The target surface in question runs along an exposed β-strand, past a hydrophobic patch on a nearby helix, and onto a region where acidic and basic side chains mix with nonpolar ones. It belongs to a transport-associated OB type 1 domain-containing protein from an Actinomycetota bacterium, and the sequence used may be just one domain of that protein.

The target sequence is: MVLADDIAVMDRGKILQFAGKEEIFRKPVNEFIARFVGVETLVDGIILEREGNVCKVGVTARKSNIEVFVVSQERRGTRVTLAIRPEDVILYSTEISSEESSAMNMFKGKITEIRDIGIFKRIEIDCGFQLSSFVTQNSVNRLKLALSKEITAAVKASSIHMFKR

The starting minibinder, of 91 residues, is: MKLSEFSEEIQEALRAIFRKLGEKSESLNVYLPDPENPNEYNIYHISRDPETGEIEVRLFRRDKDGNLSEVELDLEKFKKILEELYKYFFR

Computed backbone of the complex, before any changes:
Amino acid sequence: MVLADDIAVMDRGKILQFAGKEEIFRKPVNEFIARFVGVETLVDGIILEREGNVCKVGVTARKSNIEVFVVSQERRGTRVTLAIRPEDVILYSTEISSEESSAMNMFKGKITEIRDIGIFKRIEIDCGFQLSSFVTQNSVNRLKLALSKEITAAVKASSIHMFKR
Amino acid sequence: MKLSEFSEEIQEALRAIFRKLGEKSESLNVYLPDPENPNEYNIYHISRDPETGEIEVRLFRRDKDGNLSEVELDLEKFKKILEELYKYFFR
Repeated sequence: MVLADDIAVMDRGKILQFAGKEEIFRKPVNEFIARFVGVETLVDGIILEREGNVCKVGVTARKSNIEVFVVSQERRGTRVTLAIRPEDVILYSTEISSEESSAMNMFKGKITEIRDIGIFKRIEIDCGFQLSSFVTQNSVNRLKLALSKEITAAVKASSIHMFKR
Repeated sequence: MKLSEFSEEIQEALRAIFRKLGEKSESLNVYLPDPENPNEYNIYHISRDPETGEIEVRLFRRDKDGNLSEVELDLEKFKKILEELYKYFFR
């Protein structure tokens, strides 16, 4: 999904909510918006190198440049926007190396928000960029997810969508 | 579609909306759910280049399988969306 600073949700010709991206995620005005607005993680970056069908993308983040691995045939130097769906983000309560998993991306971060969106809980994580994950209540209980908890988020290179800029 | 490809009325409305959003806002997504399939939606992505000030409107569609694609902009539908956005900011 393409990155935007502000978000409007319209239904049947009327604006249901208009807010900055952080507010619409944190304070959706109803359950329809909470479930519907795919507030995917969108980050801009540049392809640093490609080995085979896997690109290493340098993304803009609050911390020093973060690298994300994405399956793509785009060339080095291409400006891109990456989209990560919250259903594709797997959480680990302990530190896990990418060498121990088929997921090439491991992002360490802290939980900044836990929100109920009906059948899922939406977990917001600050890992130098904001990342969302959908989990069940059972997972919240089992992993003891709580505000400010340090967590590792895993994402497969093949699950990330890339859009040329 | 680049700003210059729109009618002057639409161009003025787009500039006015970004003026209201402020200099920090460089993009706006307008999400429209499919009335028959709420997991499917259209996204009008409206962006302003921070260096040139050029405004561009692109339309993306998310299907039931989560696939995102860029589709051709329907000018009549976009005009109606823009009118509702304008009303929101300038009533």

Every structure and binding outcome described here comes from computation, not from experiment. Each design is made from the best one so far, called the incumbent. The first incumbent is the starting sequence, which the calculation cannot place reliably on the target.

The first design, Y31W+Y41H, is predicted to be neutral. It exchanges tyrosines in the binder's first and second strands for other aromatic residues. The binding mode remains uncertain, leaving no contacts to interpret, and both mutations are dropped.

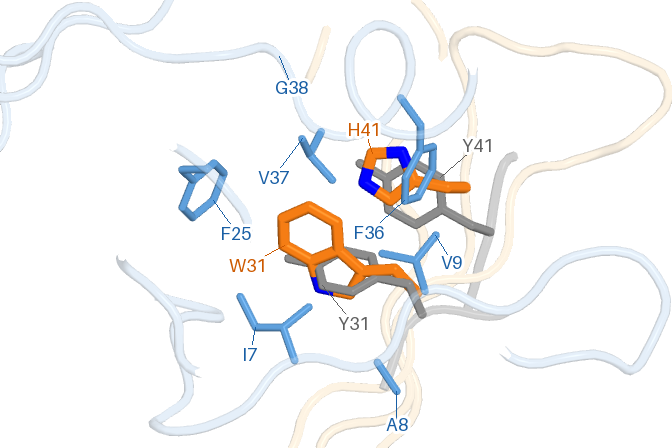
Y31W+Y41H is shown with old side chains in gray, new ones in orange, and target residues including Ile7, Val9 and Phe36 in blue. In every panel, a dashed line is a polar contact in that particular model; the discussion ignores those that don't recur across predictions.

P33L, in the first strand, is predicted to stabilize the complex. The binder now takes a well-defined position, with its Leu33 lying against target Val9 and Phe32 and making a backbone hydrogen bond to target Met10. Proline lacks an amide hydrogen and fits poorly into regular β-structure, so removing it probably lets this strand pair with the target's. This design becomes the incumbent.

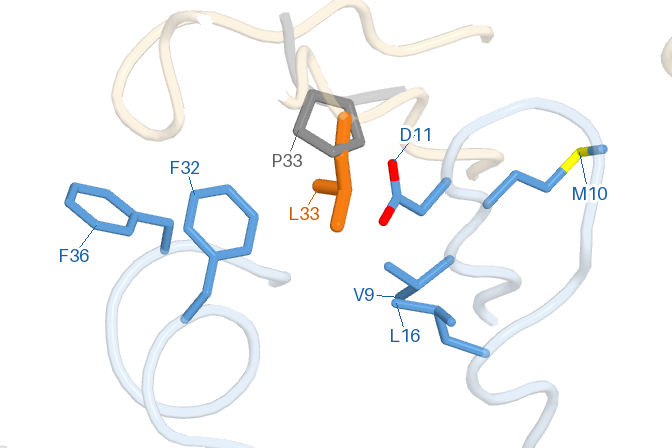
P33L is shown with target Val9, Met10 and Phe32.

In the third strand, R62K is predicted to be tolerated, without gain. Binder Arg62 forms salt bridges with target Glu40 and Glu87, but also sits near the positive charge of target Arg85. Lysine makes no lasting contact, so attraction and repulsion may be lost together and roughly cancel. Arginine stays.

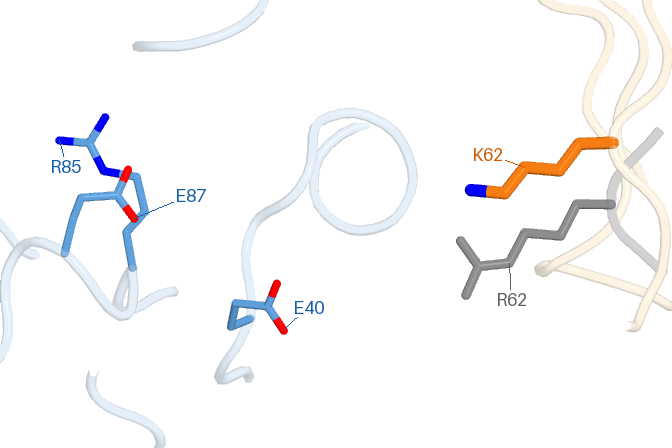
R62K appears beside target Glu40, Arg85 and Glu87.

The calculation is indifferent to E70L, in the fourth strand. The glutamate only grazes target Phe163 and Lys164, and leucine only grazes Phe163. A hydrophobic side chain presumably offers little where so little of it meets the target, and the incumbent stands.

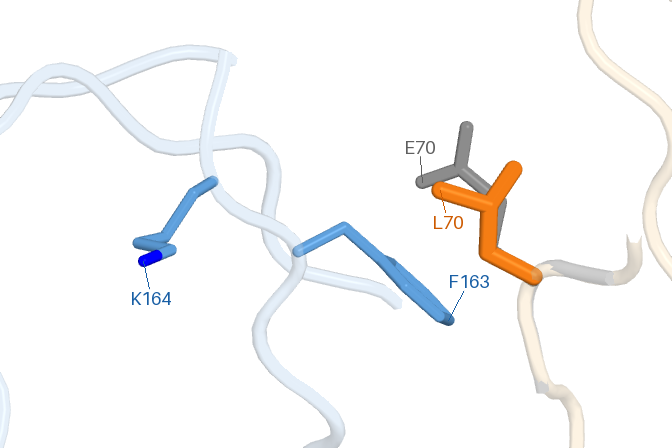
E70L is drawn with target Phe163 and Lys164.

Y31V is predicted to be tolerated. Binder Tyr31 rests against target Ile7, Val9 and Val37 and hydrogen-bonds to the backbone of Gly38. Valine gives up these contacts and meets target Phe36 as the binder shifts, but it preserves backbone pairing with target Ala8 and Met10. That pairing, which suits a β-branched residue, may matter more than the ring. With nothing gained overall, tyrosine is retained.

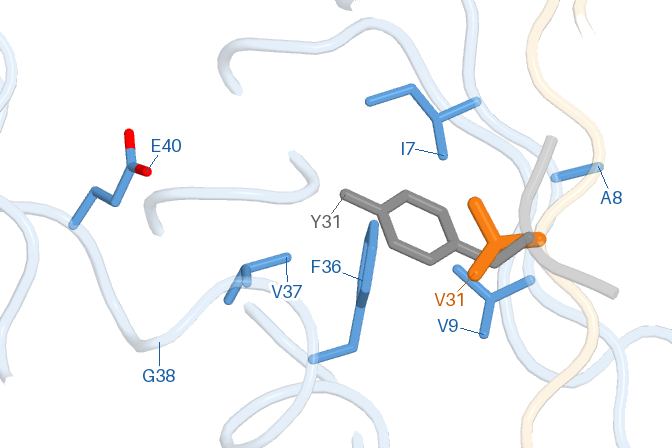
Y31V is shown among target Ile7, Val9, Phe36 and Val37.

Y31S+S69A is predicted to be damaging. The binder no longer has a reliable placement, and the design is discarded. Binder Ser69, in the fourth strand, only brushes target Phe163 in the incumbent, so suspicion falls on the loss of binder Tyr31. Serine offers less nonpolar surface and a weaker strand preference than tyrosine or valine, though the paired mutations prevent a firm attribution.

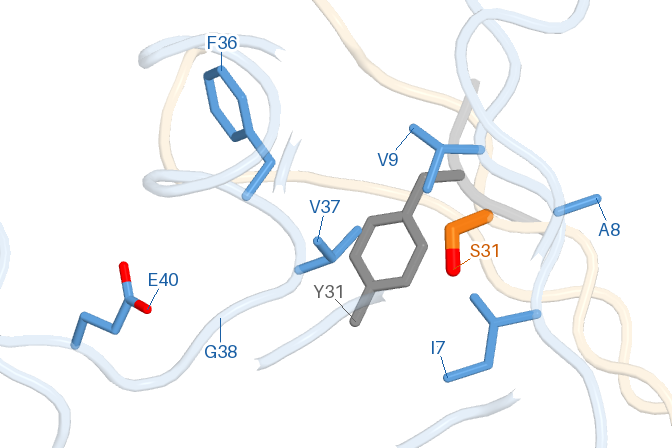
Y31S is shown with target Ile7, Val9, Val37 and Gly38.

L33W is neither favored nor disfavored by the calculation. Tryptophan keeps the backbone bond to target Met10 and the contact with Phe32, while reaching target Leu16 in place of Val9. The site appears to have room for extra bulk without rewarding it, so leucine remains.

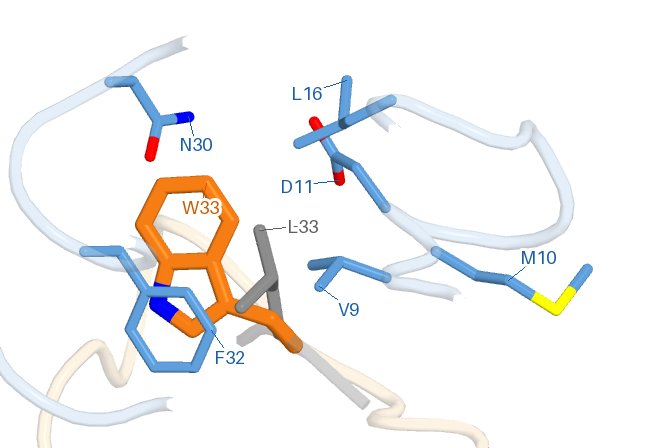
L33W appears with target Val9, Met10, Leu16 and Phe32.

The calculation favors H45R+N67Y. In the binder's second strand, His45 has no consistent partner, whereas Arg45 forms a salt bridge with target Asp44. In the fourth, Asn67 scarcely reaches target Arg85 and His161, whereas Tyr67 lies against Arg85 and hydrogen-bonds to it. Backbone pairing also rearranges, with binder Lys24 and Glu26 bonding to target Ala4 as backbone bonds to target Asp5 disappear. This design alone cannot divide the credit, and both mutations are carried forward.

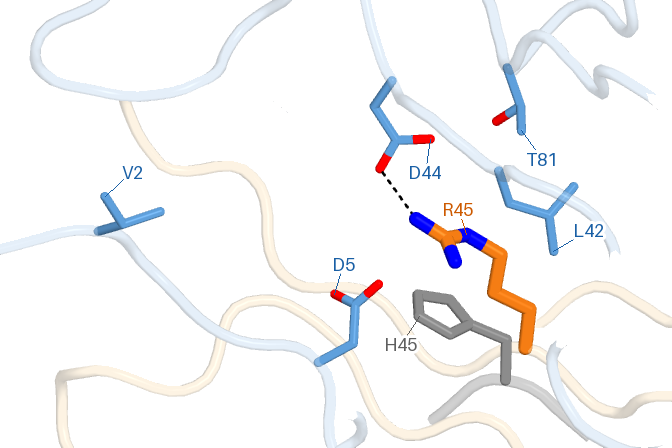
H45R is drawn with target Asp5, Leu42 and Asp44.

S27H, in the first strand, is predicted to be advantageous. Serine hydrogen-bonds to target Asp5, while histidine sets its ring against that residue and keeps the backbone bond to target Asp6. Elsewhere, binder Glu26 no longer crowds the like charge of Asp5, and binder Arg45 gains contact with target Leu42. Fuller packing and reduced repulsion may both contribute. The histidine joins the incumbent.

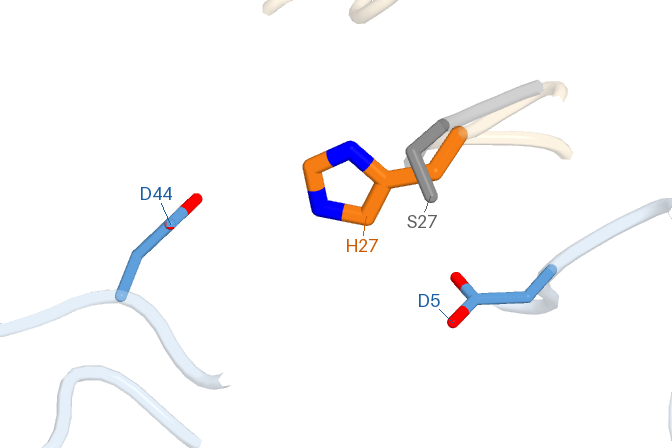
S27H is shown with target Asp5 and Asp44.

The reversion Y67N is predicted to destabilize the complex. In the incumbent, binder Tyr67 lies against target Arg85 and His161, but the shorter asparagine makes only glancing contact with Arg85. Because binder Arg45 is still present, this comparison isolates a contribution from the tyrosine, plausibly through the broad face that an aromatic ring offers to arginine. Tyr67 is kept.

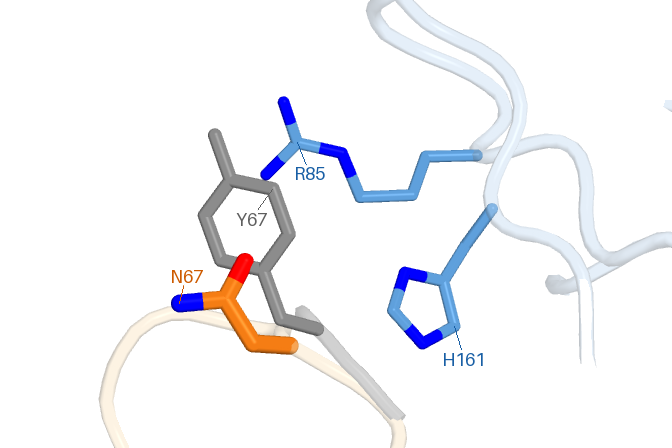
Y67N appears beside target Arg85 and His161.

F60W, in the third strand, is disfavored by the calculation. Phenylalanine contacts target Phe163, and tryptophan adds target Leu42 and Thr81, so local packing does not explain the result. The larger ring may disturb its surroundings, since binder Arg58 loses its hydrogen bond to Thr81 and binder Tyr31 no longer presses against target Glu40. The mutation is rejected.

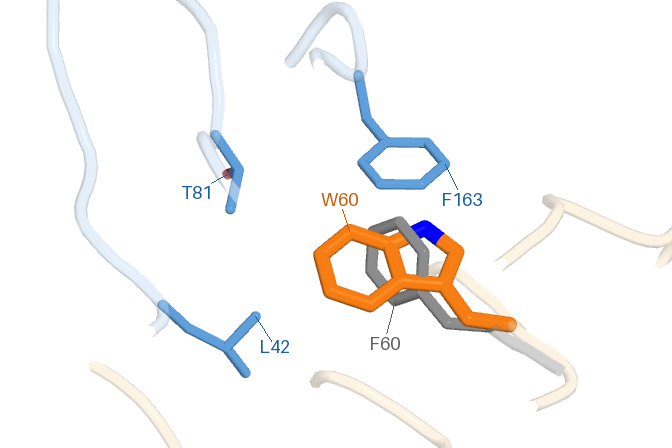
F60W is drawn with target Leu42, Thr81 and Phe163.

Back in the first strand, L33R is predicted to be tolerated. Arginine gives up leucine's contacts with target Val9 and Asp11, yet still touches Phe32 and bonds to the backbone of Met10. Leucine, tryptophan and arginine thus fare about equally, which supports the inference that this position chiefly needs a backbone able to pair. The incumbent is unchanged.

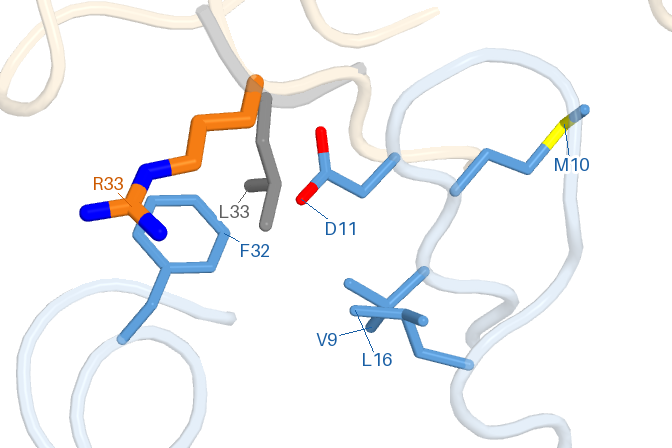
L33R is shown with target Val9, Met10, Asp11 and Phe32.

The loop mutation N39P is predicted to make little difference. Binder Asn39 rests on target Phe36, while proline only skims target Phe32. Binder Tyr41 picks up a contact with Phe32 as binder Pro38 loses one, perhaps a compensating adjustment. Proline seems acceptable in this loop, away from the paired strand, but is not adopted.

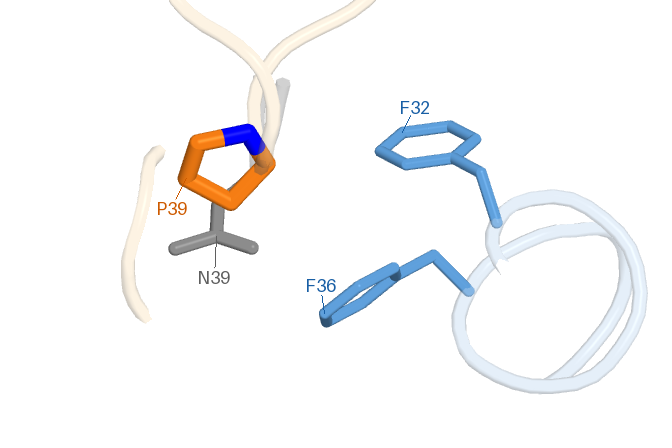
N39P appears with target Phe32 and Phe36.

R58Q, in the third strand, is predicted to stabilize the complex. Binder Arg58 hydrogen-bonds to target Thr81 and the backbone of Lys164, but lies against the similarly charged target Arg165. Neutral glutamine keeps the Thr81 bond without that repulsion, and binder Glu56 gains a salt bridge with target Arg79. These benefits apparently outweigh new like-charge approaches, of binder Lys2 to target Arg79 and binder Arg45 to target Arg165. This design takes over as incumbent.

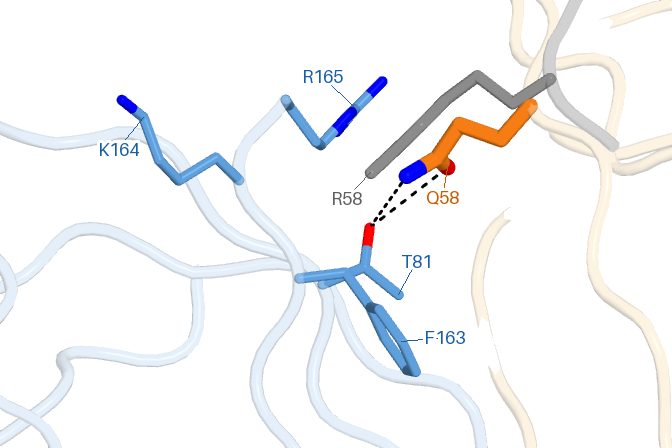
R58Q is drawn with target Thr81, Lys164 and Arg165.

The calculation treats S25T, in the loop before the first strand, as neutral. Both side chains hydrogen-bond to target Asp6, and threonine adds some packing there. This may be offset by the contacts lost between binder Lys24 and target Met1 and between binder Leu28 and target Ile7. Serine stays.

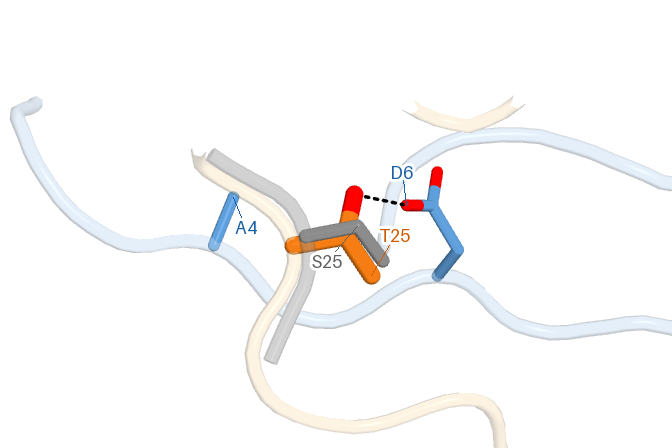
S25T is shown beside target Ala4 and Asp6.

The best design overall carries S27H+P33L+H45R+R58Q+N67Y. The calculation favors it over the start by a wide margin and models its interface with confidence.

Its sequence is: MKLSEFSEEIQEALRAIFRKLGEKSEHLNVYLLDPENPNEYNIYRISRDPETGEIEVQLFRRDKDGYLSEVELDLEKFKKILEELYKYFFR

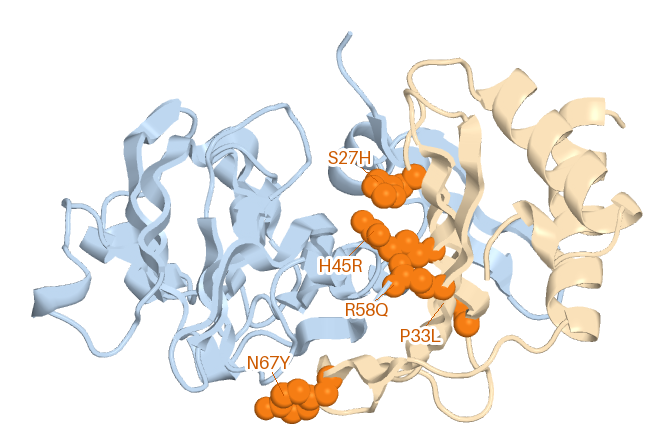
The whole final complex has the target in pale blue and the binder in pale orange, with side chains that differ from the start as orange spheres.

The predictions favor, above all, a binder that pairs its backbone with the target's exposed strand. Here binder residues from Lys24 to Leu33 bond to target Ala4, Asp6, Ala8 and Met10. Binder position 33 needs a backbone free to pair, and accepts varied side chains that reach target Phe32. Position 31 accommodates tyrosine or valine, both strand formers with nonpolar surface, and position 27 does better with histidine than serine. The binder's second helix also covers target Met10, Ile15 and Phe18, although no mutation tests those contacts.

On the more charged part of the surface, the predictions favor tyrosine at binder position 67 against target Arg85, phenylalanine at 60 against target Phe163, and a neutral hydrogen-bonding residue at 58 beside target Thr81. Arginine at 45 complements target Asp44, but its separate value is untested. The choices to avoid are proline at 33, arginine at 58, tryptophan at 60, asparagine at 67 and probably serine at 31.